Fitting a minibinder to an IPExxxVDY family protein

A surface that mixes carboxylates, aromatic rings and exposed loop backbone poses several chemical problems at once. A binder has to cover the nonpolar patches while supplying partners for the polar groups it takes out of water. Here that surface belongs to an IPExxxVDY family protein from Flavobacteriaceae, and the binder is a helical miniprotein of 66 residues. Every structure and every effect on binding described here comes from computation, not experiment.

Target sequence: MELIDVMVFIPSFSKDKLICFKEKFLQGYISSDEFYESPKYSLPVLFETENFPEMWNYVLDKQGRSFTFYFENTNKIFCPKAAIQVNIDGSICLVLSVVDLDCAEEYESKLKNSFPDDKCVTSYSYFMPSSREDFYKSL

Starting binder sequence: MTRDELREKLRAAFLAQGLEDPDPAVDMILALIDDGDAQPTAEFRRVDQEHGRGARRIVREYRKTQ

Predicted starting complex, target first:
Amino acid sequence: MELIDVMVFIPSFSKDKLICFKEKFLQGYISSDEFYESPKYSLPVLFETENFPEMWNYVLDKQGRSFTFYFENTNKIFCPKAAIQVNIDGSICLVLSVVDLDCAEEYESKLKNSFPDDKCVTSYSYFMPSSREDFYKSL
Amino acid sequence: MTRDELREKLRAAFLAQGLEDPDPAVDMILALIDDGDAQPTAEFRRVDQEHGRGARRIVREYRKTQ
Repeated sequence: MELIDVMVFIPSFSKDKLICFKEKFLQGYISSDEFYESPKYSLPVLFETENFPEMWNYVLDKQGRSFTFYFENTNKIFCPKAAIQVNIDGSICLVLSVVDLDCAEEYESKLKNSFPDDKCVTSYSYFMPSSREDFYKSL
Repeated sequence: MTRDELREKLRAAFLAQGLEDPDPAVDMILALIDDGDAQPTAEFRRVDQEHGRGARRIVREYRKTQ
């Protein structure tokens, strides 16, 4: 199934916005991963845990270089997947992956209400820029 | 485990998950192993979310042999 990705780009690191997104939009979602590494796939790894709350707090304290969380909720038929990416430069990507354009419009509106000062981009390509520079080049 | 063995294990893991062309994802993982600050492609992010669980286990095992 091809999902539509609604992404909010936050150019400056904000612990409060990360918490807000997770609490408002990700109720009932579980992490898709069995363990967490920062940086992912790297040799060496700066931090590794199998405990989601431990990695969440590590990222909220901005201790690692970059990290991407993947979430899913099989009970959310219209928005089954989500992601949170924190980039090395501190910028943040918040993603809700939805089943069709009507859902994309609805969730885009909800995200804009919660993050009114931040840009929202809808795509089919899982657009998650790795930096402010990459994001601004894509506009 | 050798680098060649890692490549083949990663390729096999993605094929087992139904990814028809695993080579771009495998190349991206090898680049991330070499440079944790390398920038993933958009396509890799999709593959990572959908199919990356096995690859992360394989890289963890590879790290233990280094």

In the starting model, the binder's third helix makes most of the contacts, and its second helix meets the target loop bearing Y41 and L43. Each mutant carries a single replacement in the parent, the best design so far. A replacement is carried forward only if it improves predicted binding.

The predicted grip of the I29V mutant on the target neither tightens nor loosens. Binder I29, in the second helix, rests against target Y41, and valine keeps that contact with one carbon fewer. Binder R63 also gains a hydrogen bond to the backbone of target L43, without evident benefit. The parent keeps isoleucine.

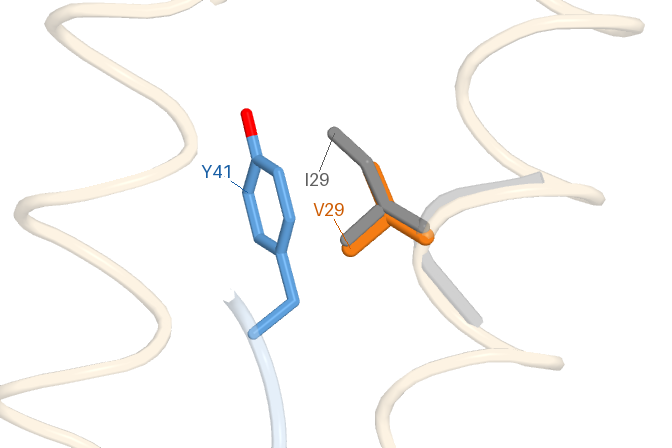
Binder I29V beside target Y41, with the old side chain in gray, the new one in orange and the target in blue. Each close-up shows one of several predicted models, with close polar atoms joined by dashes; the text counts only contacts that most of the models share.

Consider D48E, which is predicted to worsen binding. Binder D48, in the third helix, forms a salt bridge with target K40, hydrogen bonds to target Y41 and Y70, and lies against the Y41 ring. Glutamate keeps all of these, so the contacts do not explain the loss. Its extra methylene may make the same arrangement harder to hold. Aspartate stays.

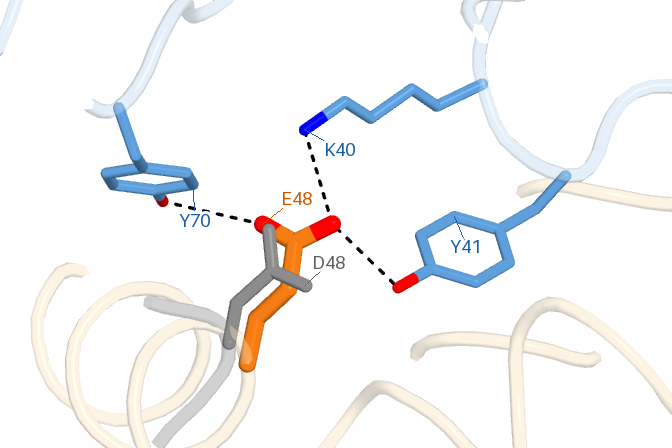
Binder D48E with target K40, Y41 and Y70.

Of the parent and the Q49M mutant, neither is the better predicted binder. Binder Q49, in the third helix, lies against target Y70 and Y126 and hydrogen bonds to Y126 and the backbone of target A82. Methionine gives up the hydrogen bonds but still touches both rings, suggesting that nonpolar contact can suffice here.

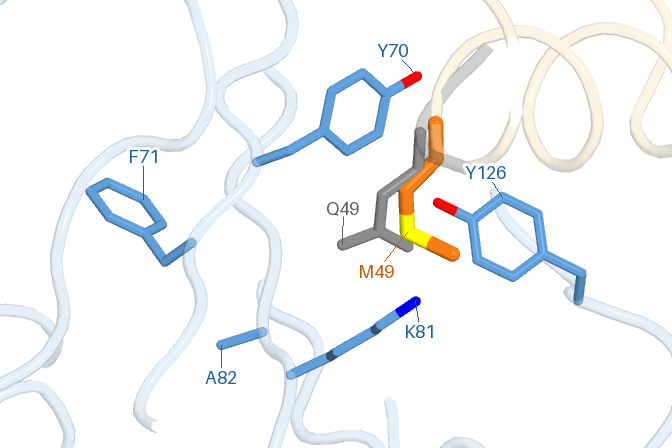
Binder Q49M near target Y70, A82 and Y126.

With R56L, the modelled grip stays about the same. Binder R56, in the third helix, pairs with target D33 and touches target Y41, but sits near the like charge of target K40. Leucine removes both charge interactions and nestles among target F35, E37, K40 and Y41. Elsewhere, binder D48 loses its hydrogen bond to target Y70. Gains and losses plausibly cancel, and the parent stands.

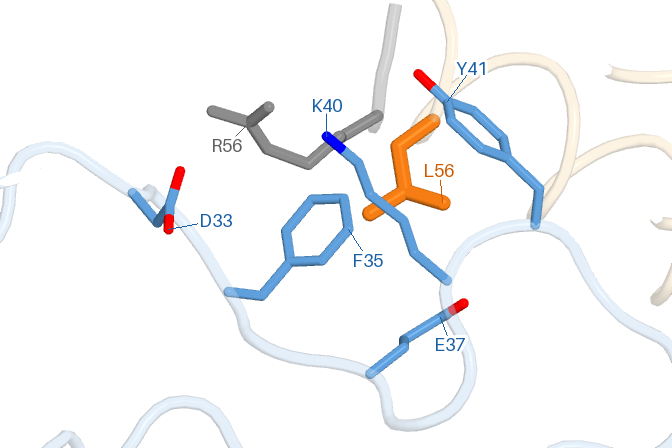
Binder R56L among target D33, F35, E37, K40 and Y41.

Take R57H, which is expected to leave binding much as it is. At this third-helix position, a salt bridge to target E34 becomes a hydrogen bond, and the histidine ring meets target F35. Binder R53 forms its own salt bridge with E34, which may make up for the one lost.

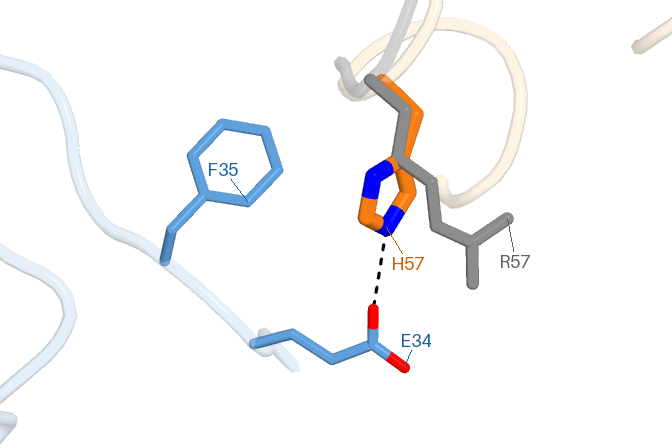
Binder R57H with target E34 and F35.

Between the parent and the R60S mutant, the prediction favors the parent by a wide margin. Binder R60, late in the third helix, lies along target F35 and forms a salt bridge with target E50. Serine still touches F35 and hydrogen bonds to target E37, but has neither the reach nor the charge for the bridge. That loss is a likely cause, and arginine stays.

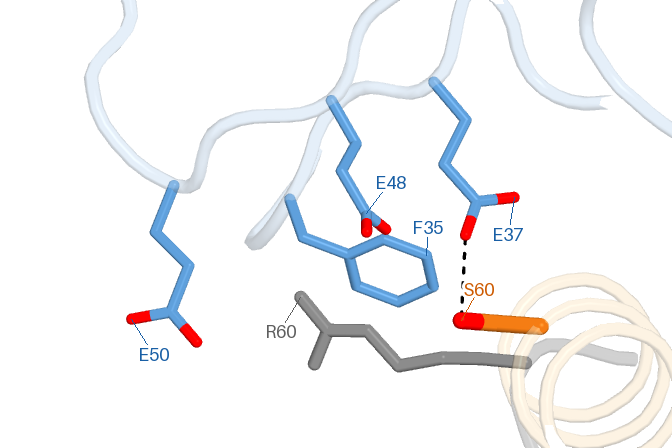
Binder R60S with target F35, E37, E48 and E50.

The computed grip of the R53G mutant is about that of the parent. Binder R53, midway along the third helix, hydrogen bonds to the backbone of target S32 and touches target E34, whereas glycine makes no lasting contact. Neighbors may compensate, since binder R56 gains a salt bridge with target E37 and binder R57 settles against E34. The replacement is not kept.

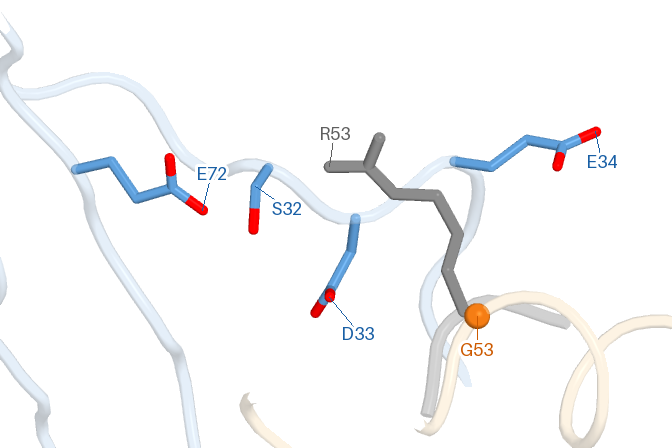
Binder R53G near target S32, D33, E34 and E72.

Consider R46Y, which has little effect on predicted binding. Binder R46, early in the third helix, hydrogen bonds to the backbone of target Y124 and leans on target Y126. Tyrosine retains only the Y126 contact. Either the hydrogen bond contributes little or contact between the rings offsets its loss.

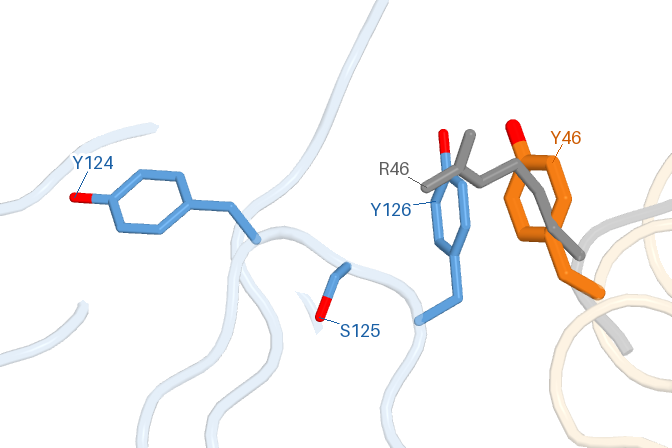
Binder R46Y beside target Y124, S125 and Y126.

Of the parent and the R60W mutant, the parent is by far the better predicted binder. Tryptophan lies against target F35 and E37 but cannot replace the salt bridge to target E50. Binder Y62 also loses contact with target L43. A small polar residue and a large aromatic one both fare badly at position 60, which points to a need for positive charge in this acidic patch.

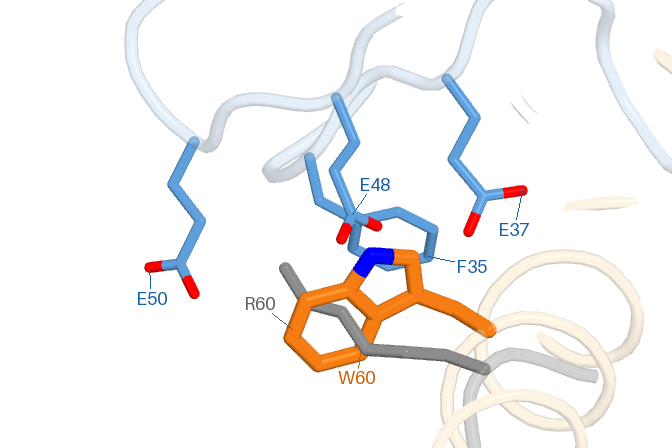
Binder R60W with target F35, E37, E48 and E50.

The predicted grip of the I33V mutant tightens. Binder I33, in the second helix, presses against target L43. With valine, the two residues instead share a hydrogen bond between their backbones, perhaps because the shorter side chain lets the main chains approach. In the following binder loop, Q39 gains a hydrogen bond to target D134, while D37 stops packing against target R65. This mutant becomes the parent.

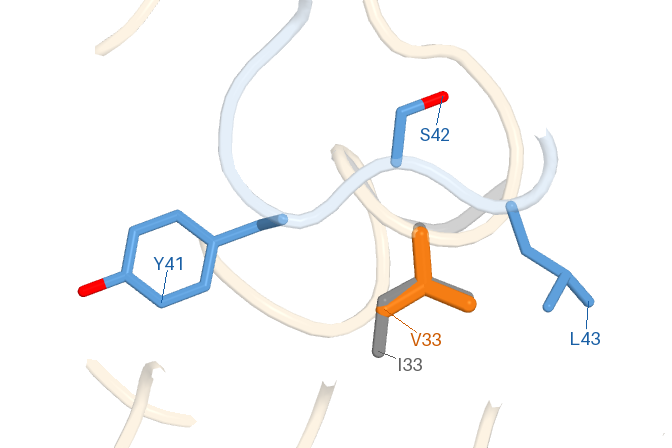
Binder I33V beside target Y41, S42 and L43.

Take T65S, which is predicted to leave binding about the same. Position 65 lies at the end of the binder's third helix, and neither threonine nor serine holds a stable contact with the target. Removing a methyl group there presumably changes little at the interface, and threonine remains.

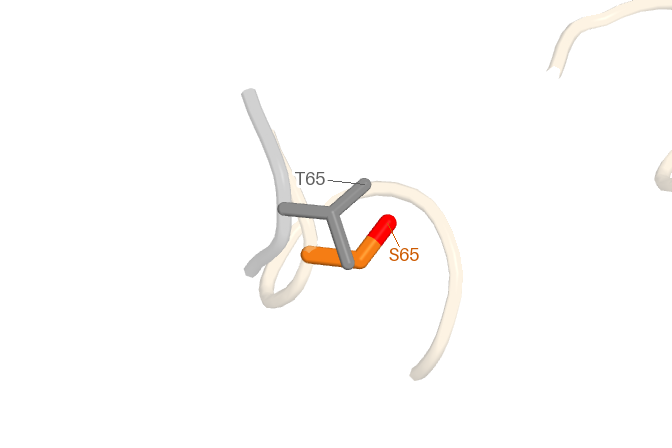
Binder T65S, with no target residue near enough to draw.

Between the parent and the V33F mutant, the calculation strongly favors the parent. Phenylalanine touches target S42 and L43, but the backbone hydrogen bond with L43 disappears, as does the bond from binder Q39 to target D134. Both arrived with valine. Alongside isoleucine, this suggests that extra bulk at position 33 hinders the fit against the target loop. Valine stays.

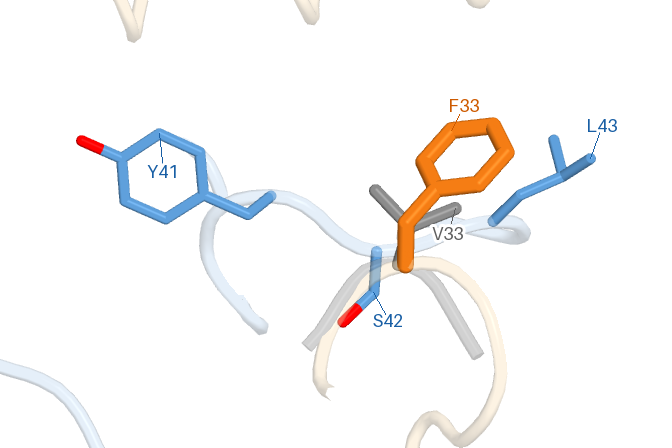
Binder V33F beside target Y41, S42 and L43.

The modelled grip of the R45M mutant neither tightens nor loosens. Binder R45, early in the third helix, hydrogen bonds to target Q85, S130 and the M128 backbone, and lies against target Y126 and M128. Methionine exchanges all this for contact with target T68. The contacts do not explain the tolerance, though arginine's bonds may barely repay the cost of removing it from water.

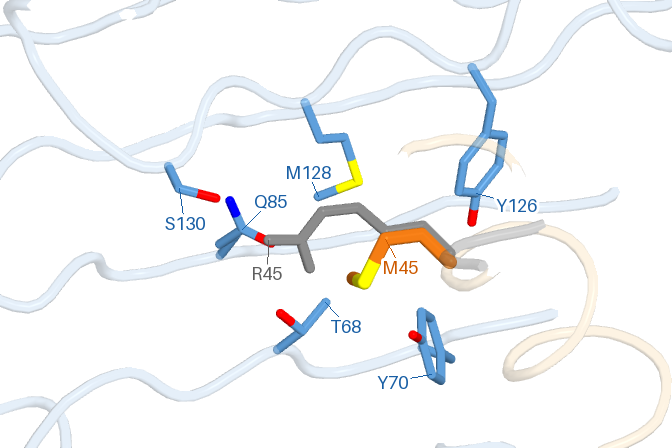
Binder R45M among target T68, Q85, Y126, M128 and S130.

Consider D48M, which is expected to worsen binding greatly. Methionine has no carboxylate to pair with target K40 or to accept strong hydrogen bonds from target Y41 and Y70. The mutant cannot be placed reliably on the target, so its contacts are unknown, but losing this polar network is the likely cause.

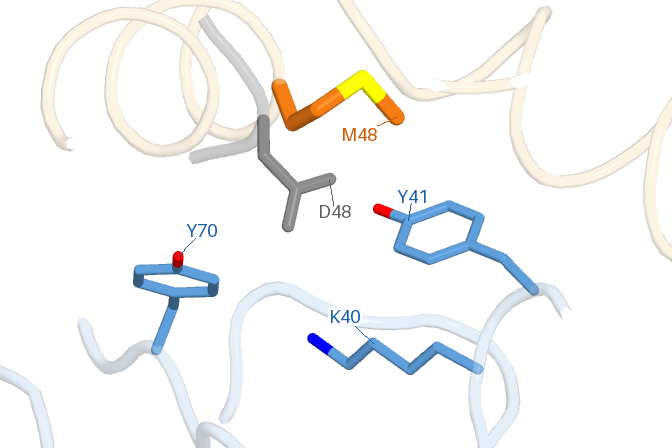
Binder D48M with target K40, Y41 and Y70.

Of the parent and the L32I mutant, the parent is predicted to bind better. Both isomers touch target Y41 from the second helix. With isoleucine, however, binder V33 loses its backbone bond to target L43, binder Q39 its bond to target D134, and binder D37 its contact with target I88. Branching closer to the backbone may shift this stretch of the binder. Leucine is retained.

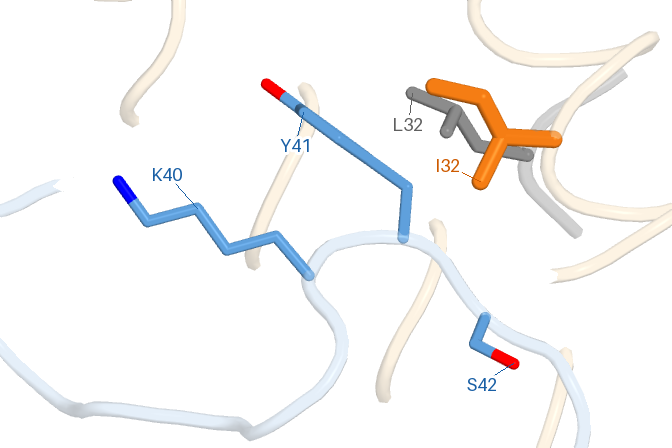
Binder L32I near target K40, Y41 and S42.

The computed grip of the D48F mutant loosens sharply. A bulky nonpolar ring replaces the carboxylate that links target K40, Y41 and Y70, and no dependable bound arrangement emerges. Together with glutamate and methionine, this suggests that binder position 48 needs both negative charge and a short side chain.

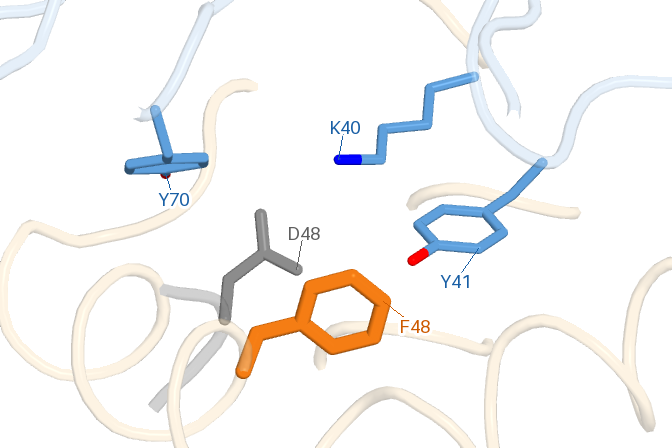
Binder D48F with target K40, Y41 and Y70.

Take R53Y, which weakens predicted binding. Arginine's hydrogen bond to the backbone of target S32 gives way to simple contact with that residue. Glycine also lacks the bond and is tolerated, albeit in the earlier parent, so the lost bond is an incomplete explanation. The rigid ring may fit poorly beside this polar loop. Arginine stays.

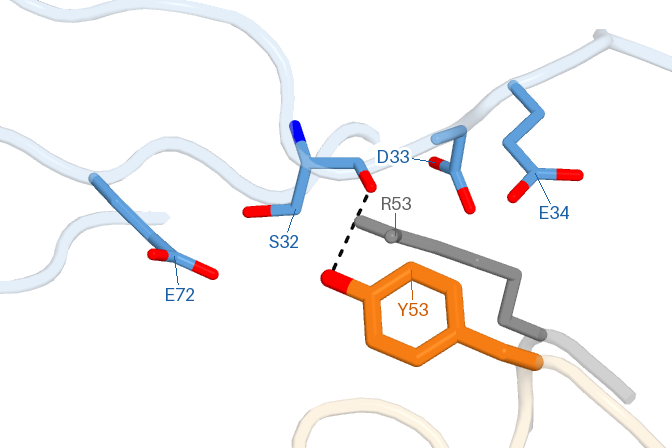
Binder R53Y near target S32, D33, E34 and E72.

Between the parent and the R56Q mutant, the better predicted binder is the mutant. Glutamine gives up arginine's salt bridge to target D33 and hydrogen bond to target Y41, but removes the positive charge beside target K40. It fits among target F35, E37, K40 and Y41, hydrogen bonding to E37 and the F35 backbone. Binder R63 loses its salt bridge to target E48 and gains a bond to the backbone of target L43. Leucine touches the same residues in the earlier parent without benefit, so the amide's hydrogen bonds probably make the difference. This replacement is kept.

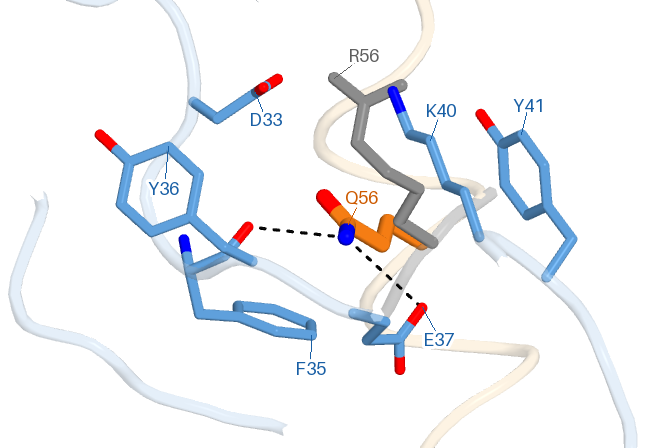
Binder R56Q among target D33, F35, E37, K40 and Y41.

The best design overall combines I33V and R56Q. It is predicted to bind far better than the starting design, and its interface is modelled with confidence.

Final binder sequence: MTRDELREKLRAAFLAQGLEDPDPAVDMILALVDDGDAQPTAEFRRVDQEHGRGAQRIVREYRKTQ

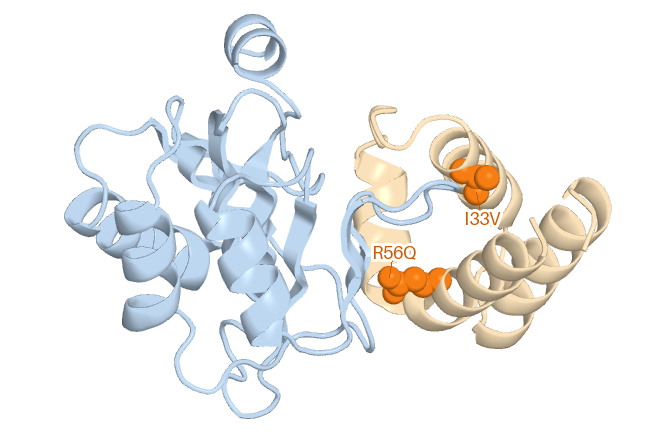
The final complex, with the target in pale blue, the binder in pale orange and the side chains changed by I33V and R56Q as orange spheres.

The predictions favor a binder anchored by two charged residues on its third helix. Aspartate at 48 links target K40, Y41 and Y70, and even glutamate falls short there. Arginine at 60 lies along target F35 and reaches a target carboxylate, E50 at the start and E48 in the final model. Between them, position 56 does best with a neutral amide that can form hydrogen bonds without repelling target K40.

On the second helix, the predictions favor leucine at 32 against target Y41 and a compact valine at 33, whose backbone bonds to that of target L43. Binder I29, F44 and V59 complete the nonpolar cover of Y41, and binder Y62 and R63 meet L43, although of these only position 29 is tested. Binder positions 29, 45, 46, 49, 57 and 65 each tolerate the one replacement tried, so a wealth of contacts need not mark an essential residue. The changes to avoid, by these predictions, are a longer or nonpolar side chain at 48, loss of the positive charge at 60, a bulky ring at 33 or 53, and isoleucine's branching next to the backbone at 32.